# Substitutions in a minibinder against thymidine kinase

The target is thymidine kinase from Mycoplasmatota.

Target sequence: MRWKYDIGSLEVITGPMFAGKSNEIIRILNVNQIAGFKPLSFKPDFDTRWSVNHIVSRTGSKMETINLKDPKDIWNHIKKDTQVIAFDEVHFFDMSIVAEIQKLIEKKYKVIVSGLDMDYLGKPFEVVSQLCCLADKIKKLKAVCMNCHGVANMTYRKVDNNERNLLGDSEYEARCRNCHKLR

Starting minibinder sequence: GREEVYELLEQLRNGADLEDIAKRIKKIMKEAGDSDTAENIAIRMIIVDFADEYDEETGEELLKLLKQ

In silico complex, binder last:
């Protein structure tokens, strides 16, 4: 017997770039929309031309989202009929997002997040690590290694740039652990 | 209640007719009240989780039938 729906919950969708995280969170939110819920979706605000108001998958699926700079501003967007709250690219938020998500769970919201588990060097993103500890469900997605075509769990940066959070797409590829070491 | 919805979803997984299951769930939801009651919200969440965990196509079709 499951009592999940009188309490809050957290699901984390994680893995490397190109693992299909955006498609998976859109898929889940679409089922919730069919059920008559209106998901409230957020992503980090980068103050760049990349600040779009949609989650977009590689298959062209998209979902409206709000660009959020301060995690405390979540509460300004919650409505009486909000039951489902989603965060895309959650690894880019300030650590205070973890505390706000915990409050959302306590208030019985269904929370779904997606984000990178590790940076391009293989170091964990602390936000995602903490959320995995709080989660009721974790989906750790895999990609295809662009070098050996095996199962990839790493994000590889193809350009010579040392910023942790370089925004891009063609600058990256997925790699398995072995191929991640190669240049 | 919710327990009956879980039993009906199990029957659906075992090959029960989708339209029959939908009619039976609709009756449960009508008895629980309006669509914004805590019970009806929970019932829809149970079906969303069924779609997510077991059978997306069947779960989505069930949800569509419940809207009619």
């Amino acid at each position: 017997m499951r009592w999940k729906y009188d309490i809050g919950s957290l699901e984390v969708i994680t893995g490397p770039m190109f693992a299909g995280k955006s498609n998976e969170i859109i898929r889940i939110l679409n089922v919730n929309q069919i059920a008559g819920f209106k998901p409230l979706s957020f992503k980090p605000d980068f103050d760049t031309r990349w600040s779009v108001n949609h989650i977009v998958s590689r298959t062209g699926s998209k979902m409206e989202t709000i660009n959020l700079k301060d995690p405390k501003d979540i509460w300004n967007h919650i409505k009486k009929d909000t039951q489902v709250i989603a965060f895309d690219e959650v690894h880019f938020f300030d650590m205070s997002i973890v505390a706000e998500i915990q409050k959302l769970i306590e208030k019985k919201y269904k929370v779904i997040v997606s984000g990178l588990d590790m940076d391009y060097l293989g170091k964990p993103f602390e936000v995602v690590s903490q959320l995995c500890c709080l989660a009721d469900k974790i989906k750790k997605l895999k990609a295809v290694c662009m070098n050996c075509h095996g199962v990839a769990n790493m994000t590889y940066r193809k350009v010579d740039n040392n910023e942790r959070n370089l925004l891009g797409d063609s600058e990256y590829e997925a790699r398995c652990r072995n191929c991640h070491k190669l240049r | 209640g919710r327990e009956e919805v879980y039993e009906l979803l199990e029957q659906l997984r075992n090959g029960a007719d989708l339209e029959d299951i939908a009619k039976r769930i609709k009756k449960i939801m009508k008895e629980a009240g309006d669509s914004d009651t805590a019970e009806n919200i929970a019932i829809r969440m149970i079906i969303v989780d069924f779609a997510d965990e077991y059978d997306e196509e069947t779960g989505e079709e069930l949800l569509k039938l419940l809207k009619q």

All structures and binding effects described here are computed, and none has been measured.

## Round 1: Met45 to Gln

Following the substitution of Met45 to Gln in the binder's third helix, predicted binding is greatly reduced. Methionine rests against the target's Tyr5, Phe37 and Lys110, whereas the glutamine variant cannot be placed reliably on the target. The two side chains are similar in length, so the likely problem is a polar amide between aromatic rings. The starting design remains the baseline.

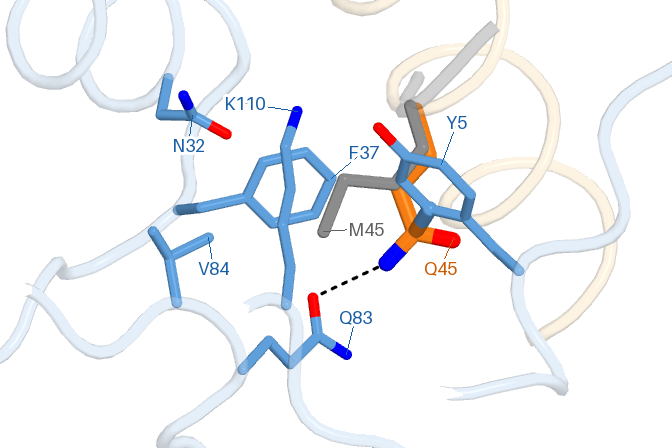
Binder Met45 to Gln, with the old side chain in gray, the new one in orange and target residues, including Tyr5, Phe37 and Lys110, in blue. The close-ups each come from a single predicted structure, whose polar contacts are dashed; the description keeps to bonds found in a majority of the models.

## Round 2: Arg44 to Pro and Glu53 to His

With Arg44 changed to Pro and Glu53 to His, both in helix 3, the binder is predicted to bind far more weakly. Arg44 hydrogen-bonds to the backbone of target Ala35 and lies against target Phe37, while Glu53 only grazes target Lys137. No dependable complex emerges for the variant. Proline cannot make that hydrogen bond and may distort the helix, though histidine could contribute too. Neither is kept.

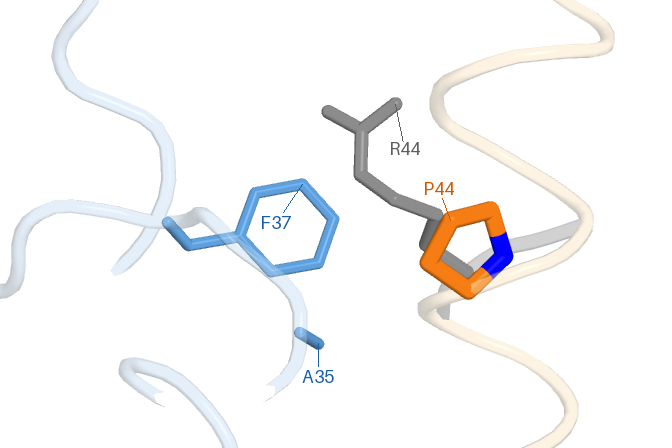
Binder Arg44 to Pro, beside target Ala35 and Phe37.

## Round 3: Glu3 to Phe and Ile41 to Val

Carrying Glu3 to Phe and Ile41 to Val, the binder is expected to bind about as well as the baseline. In helix 1, Glu3 has no lasting partner, while phenylalanine reaches target Trp3. In helix 3, valine keeps isoleucine's contact with target Phe37 and adds target Gln83. The substitutions may each be neutral or may cancel out, and the baseline stands.

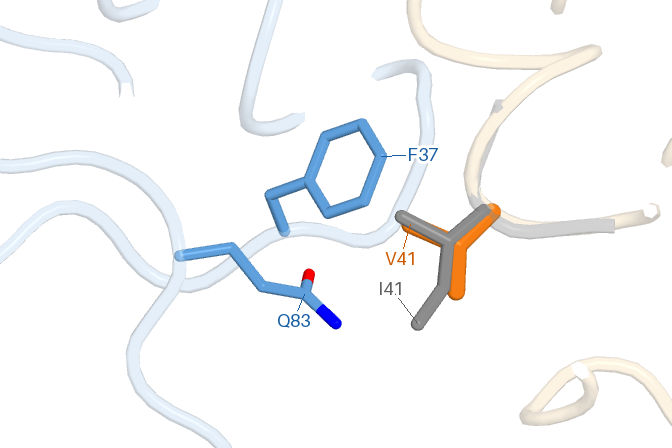
Binder Ile41 to Val, near target Phe37 and Gln83.

## Round 4: Asp49 to Ala and Leu63 to Phe

Here is the prediction for the variant with Asp49 to Ala and Leu63 to Phe: it binds much worse. Asp49, in helix 3, forms salt bridges with target Lys4 and Lys110 and a hydrogen bond to target Tyr5. Leu63, in helix 4, sits against target Ile34 and Ala35. The variant has no convincing bound arrangement. Alanine's lack of a polar group, phenylalanine's bulk or both could be responsible, and the pair is dropped.

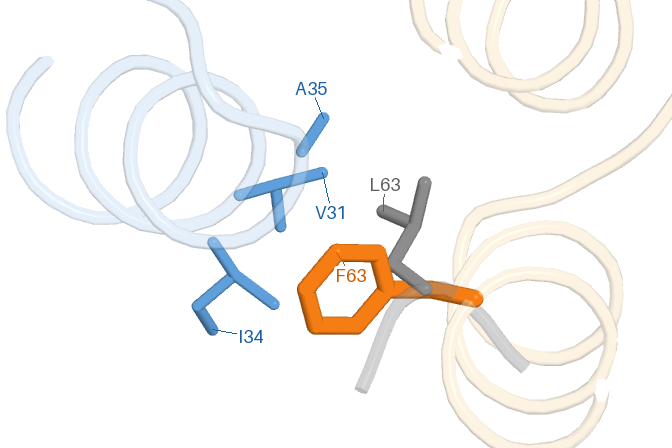
Binder Leu63 to Phe, facing target Val31, Ile34 and Ala35.

## Round 5: Arg2 to Tyr

After the binder's Arg2 is changed to Tyr, predicted binding is enhanced. At the start of helix 1, arginine only brushes target Asp6. Tyrosine lies against target Trp3 and hydrogen-bonds to its backbone, which plausibly secures the target's N-terminal loop. This variant becomes the baseline.

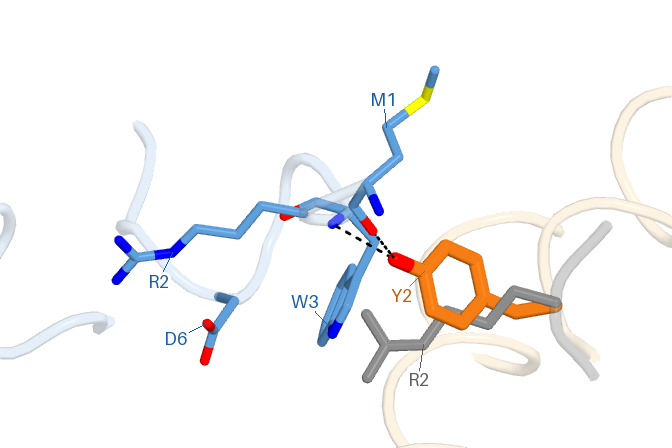
Binder Arg2 to Tyr, near the target's Met1, Arg2, Trp3 and Asp6.

## Round 6: Tyr2 to Arg and Asp52 to Glu

Following Tyr2 to Arg and Asp52 to Glu, this binder is predicted to bind more strongly. The restored arginine gives up target Trp3 for a salt bridge with target Asp6 and a hydrogen bond to the backbone of target Arg2. Binder Tyr6 also bonds to the backbone of target Met1. In helix 3, Asp52 pairs with the target's Arg27, Lys137 and Lys139 but lies close to its Glu11 and Glu24. Glu52 loses those bridges and stays near target Glu11 and Ile28, yet escapes Glu24, perhaps easing repulsion.

Both substitutions carry forward. The new baseline differs from the start only by Glu52, so that residue accounts for the advantage over the start.

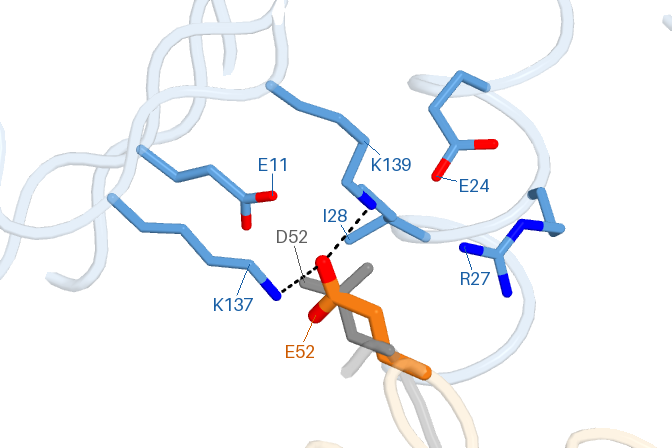
Binder Asp52 to Glu, among target Glu11, Glu24, Arg27, Lys137 and Lys139.

## Round 7: Val48 to Asp and Glu53 to Gln

Carrying Val48 to Asp and Glu53 to Gln in helix 3, the design is expected to be a far weaker binder than the baseline. Val48 nestles against target Val31 and Asn32, and Glu53 now forms a salt bridge with target Lys137. The variant's position on the target is uncertain. Burying a charge at 48 is probably costly, as removing one at 53 may be. Both are discarded.

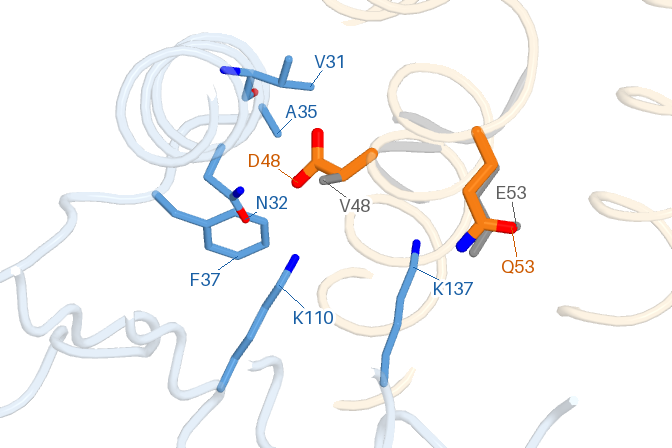
Binder Val48 to Asp and Glu53 to Gln, laid onto the baseline's pose near target Val31, Asn32 and Lys137.

## Round 8: Ile41 to Val

For Ile41 to Val on its own, the computed result is that it binds worse. Both side chains touch target Phe37, though valine offers less nonpolar surface. Farther away, the binder's Arg2 and Tyr6 lose their hydrogen bonds to the target backbone. The local contacts do not explain the decline, and round 3 tolerates valine in a different background. Ile41 stays.

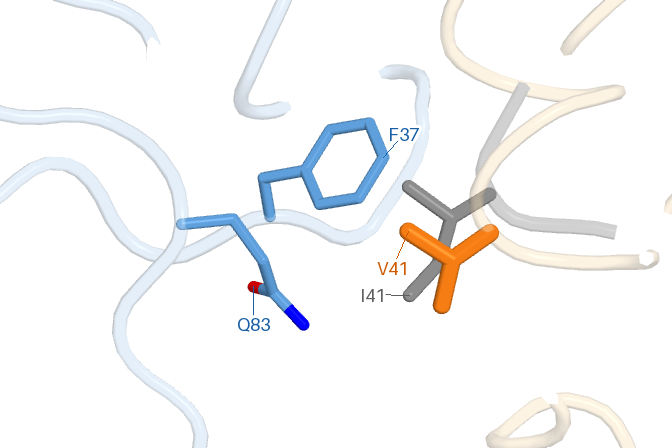
Binder Ile41 to Val, beside target Phe37 and Gln83.

## Round 9: Glu53 to Trp

Following Glu53 to Trp, modelled binding is reduced. The salt bridge with target Lys137 gives way to packing against target Glu11, Lys137 and Lys139. Binder Tyr6 shifts its hydrogen bond from target Met1 to Trp3, and binder Arg2 lets go of target Arg2. A large ring seems a poor exchange for a complementary charge on such a polar patch, and the baseline keeps Glu53.

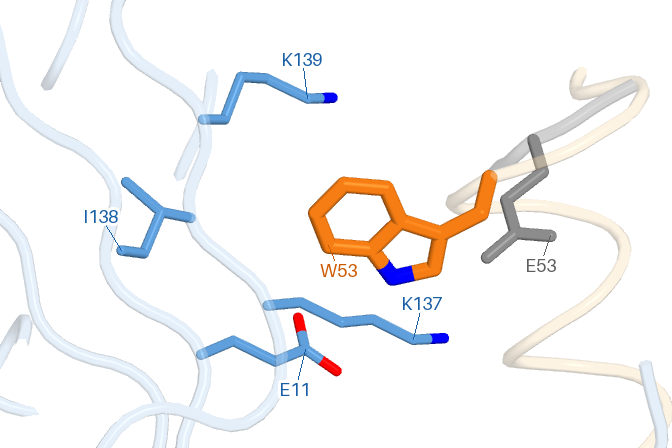
Binder Glu53 to Trp, near target Glu11, Lys137 and Lys139.

## Round 10: Arg2 to Phe and Val48 to Pro

With its Arg2 changed to Phe and Val48 to Pro, the binder is predicted to bind much more weakly. Phenylalanine loses arginine's salt bridge and hydrogen bond and hardly reaches target Trp3. Proline retains valine's contacts with target Val31 and Asn32 and adds Ala35, but it lacks the backbone NH that a helix needs. Helix strain, a looser N-terminal contact or both may explain the result. Neither is retained.

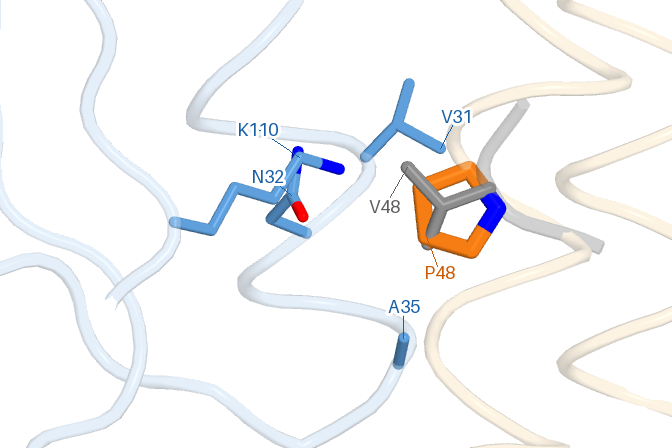
Binder Val48 to Pro, against target Val31, Asn32 and Ala35.

## Round 11: Asp49 to Leu and Glu56 to Asp

Carrying Asp49 to Leu and Glu56 to Asp, the binder is expected to be much weaker than the baseline. Asp49 bonds with target Lys4 and Tyr5, while Glu56, in helix 4, forms a salt bridge with target Arg27. The variant yields no trustworthy complex. Leucine cannot make those polar bonds, and the shorter aspartate may struggle to reach the arginine. The baseline is unchanged.

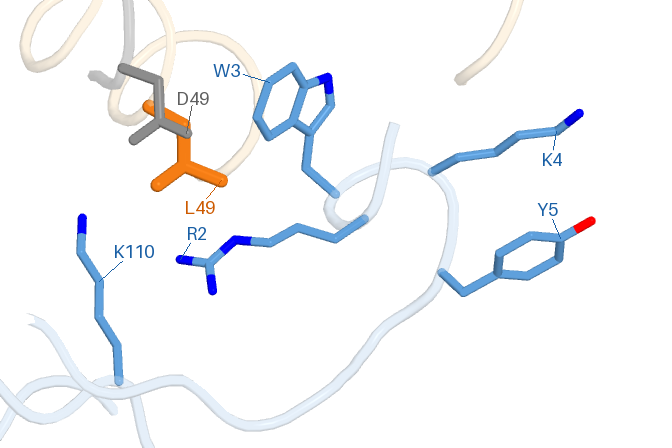
Binder Asp49 to Leu, near target Lys4, Tyr5 and Lys110.

## Round 12: Val48 to Trp

Here is how the Val48 to Trp variant fares: it is predicted to bind far worse. Valine fits against target Val31 and Asn32, but with tryptophan no clear binding mode appears. Since both are hydrophobic, the likely obstacle is size, with the indole ring holding helix 3 away from the target. Val48 stays.

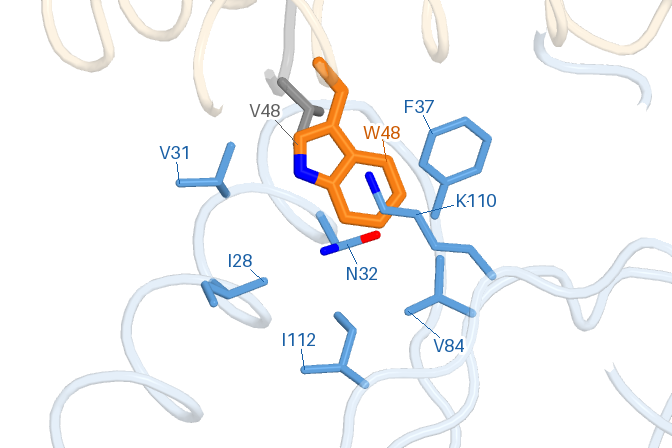
Binder Val48 to Trp, among target Ile28, Val31, Asn32 and Phe37.

## Round 13: Ile46 to Trp and Glu52 to Asp

Following Ile46 to Trp and Glu52 to Asp in helix 3, predicted binding is sharply reduced. Ile46 rests on target Tyr5, whereas tryptophan turns to target Trp3 and hydrogen-bonds to its backbone. Binder Asp49 loses its bridge to target Lys4. Asp52 recovers its earlier salt bridges, along with its closeness to target Glu24. Either substitution could contribute to the loss, and neither carries forward.

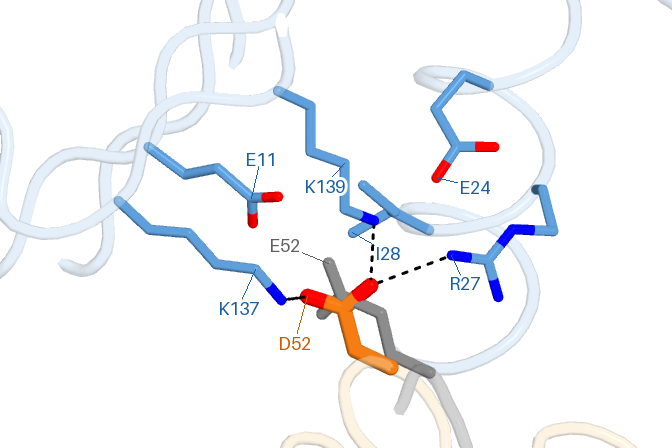
Binder Glu52 to Asp, near target Glu11, Glu24, Arg27 and Lys137.

## Round 14: Arg2 to Leu and Glu52 to Asp

After Arg2 to Leu and Glu52 to Asp, this binder is computed to bind far more weakly. Leucine touches target Tyr5 but cannot replace the salt bridge to target Asp6. Binder Tyr6 leaves target Met1, and binder Met45 leaves target Tyr5. Asp52 again sits near target Glu11 and Glu24, which fits the idea that repulsion offsets its salt bridges, although leucine's share is unknown. The baseline holds.

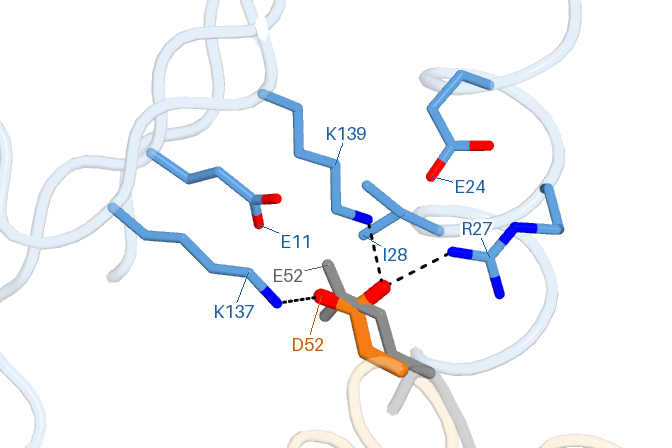
Binder Glu52 to Asp, with target Glu11, Glu24, Ile28 and Lys139.

## Round 15: Arg44 to Trp and Glu56 to Leu

Carrying Arg44 to Trp and Glu56 to Leu, the design is predicted to be a much weaker binder than the baseline. The original side chains supply a hydrogen bond to the backbone of target Ala35 and a salt bridge to target Arg27. The variant finds no well-defined placement, suggesting that hydrophobic bulk cannot stand in for at least one of these polar links. Both substitutions are set aside.

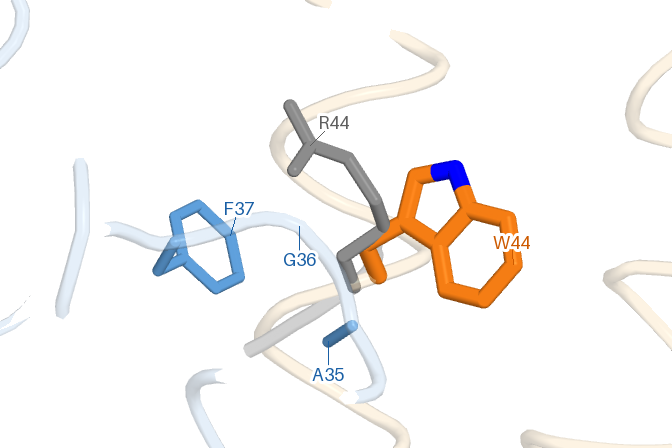
Binder Arg44 to Trp, beside target Ala35, Gly36 and Phe37.

## Round 16: Ile46 to Leu and Asp49 to Glu

For the variant with Ile46 to Leu and Asp49 to Glu, the prediction is that it binds better. Leucine keeps isoleucine's contact with target Tyr5. Glu49 gives up aspartate's bonds to target Lys4 and Tyr5 and only skims target Trp3. Binder Arg2 also parts from target Arg2, and binder Glu52 from target Ile28. These contacts do not explain the gain, and neither substitution can be credited alone. Both enter the baseline.

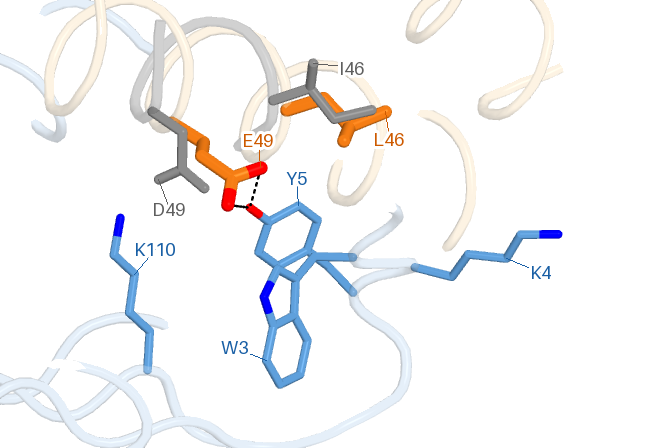
Binder Ile46 to Leu and Asp49 to Glu, near target Trp3, Lys4, Tyr5 and Lys110.

## Round 17: Glu60 to Val

Following Glu60 to Val in helix 4, predicted binding is essentially unaltered. Glutamate lies against target Val31 and Ile34 without forming a salt bridge, and valine keeps only the Ile34 contact. The charge therefore appears to matter little here. The baseline retains Glu60.

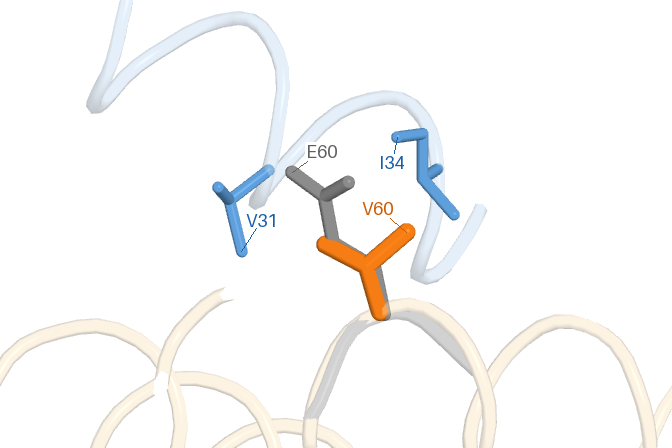
Binder Glu60 to Val, facing target Val31 and Ile34.

## Round 18: Leu63 to Val

With Leu63 changed to Val, the binder is predicted to bind much more weakly. Valine still touches target Ile34 and Ala35. Binder Glu49 even gains a salt bridge to target Lys4, and binder Glu52 gains contacts with target Arg27 and Ile28, so the contacts leave the loss unexplained. Valine's shorter reach and lower helix propensity are possible causes. Leu63 stays.

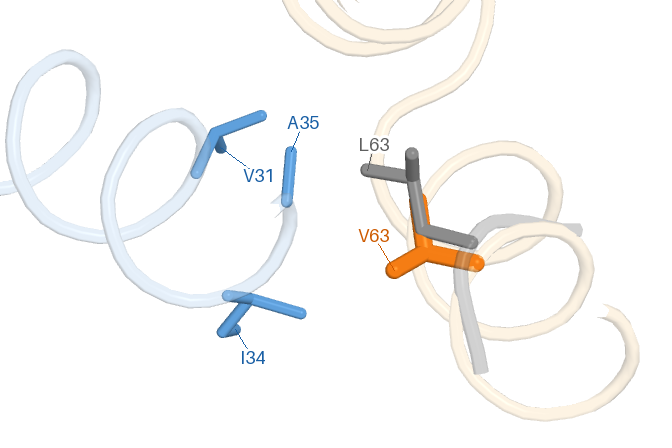
Binder Leu63 to Val, beside target Val31, Ile34 and Ala35.

## What this target wants from a binder

The best design overall comes from round 16. It carries Ile46 to Leu, Asp49 to Glu and Asp52 to Glu, and is predicted to bind far better than the start, with a confidently modelled interface.

Final sequence: GREEVYELLEQLRNGADLEDIAKRIKKIMKEAGDSDTAENIAIRMLIVEFAEEYDEETGEELLKLLKQ

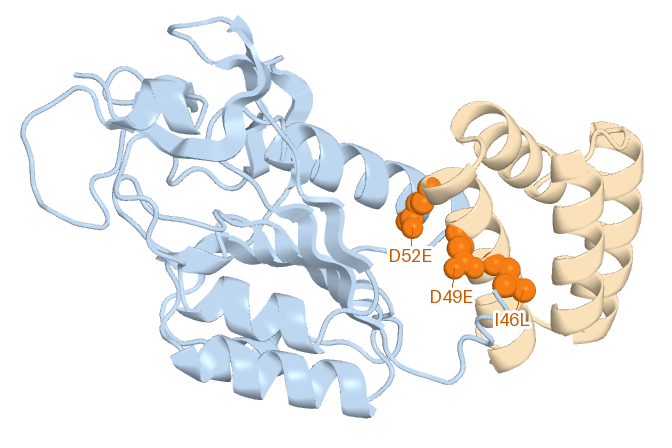
The final complex, with the target in pale blue, the binder in pale orange and side chains that differ from the start as orange spheres.

The predictions favor closely fitting nonpolar side chains on binder helices 3 and 4. Ile41, Met45 and Leu46 cover the target's Phe37 and Tyr5, a compact Val48 meets its Val31 and Asn32, and Leu63 rests on its Ile34 and Ala35. Binder position 60 accepts either glutamate or valine.

Around this core, they favor specific polar partners: binder Arg44 with the backbone of target Ala35, Glu53 with target Lys137, and Glu56 with target Arg27. Glutamate is preferred to aspartate at 52, where it finally engages target Asn32 and Lys110, while Glu49 is supported only together with Leu46. At binder position 2, tyrosine outperforms arginine alongside Asp52, but the best design uses arginine to reach target Asp6.

The predictions disfavor glutamine at 45, tryptophan at 48 or 53, and shortening to valine at 63 or, on its own, at 41. Paired substitutions also caution, less directly, against proline in helix 3, a charge at 48, and nonpolar replacements at 2, 44, 49 or 56.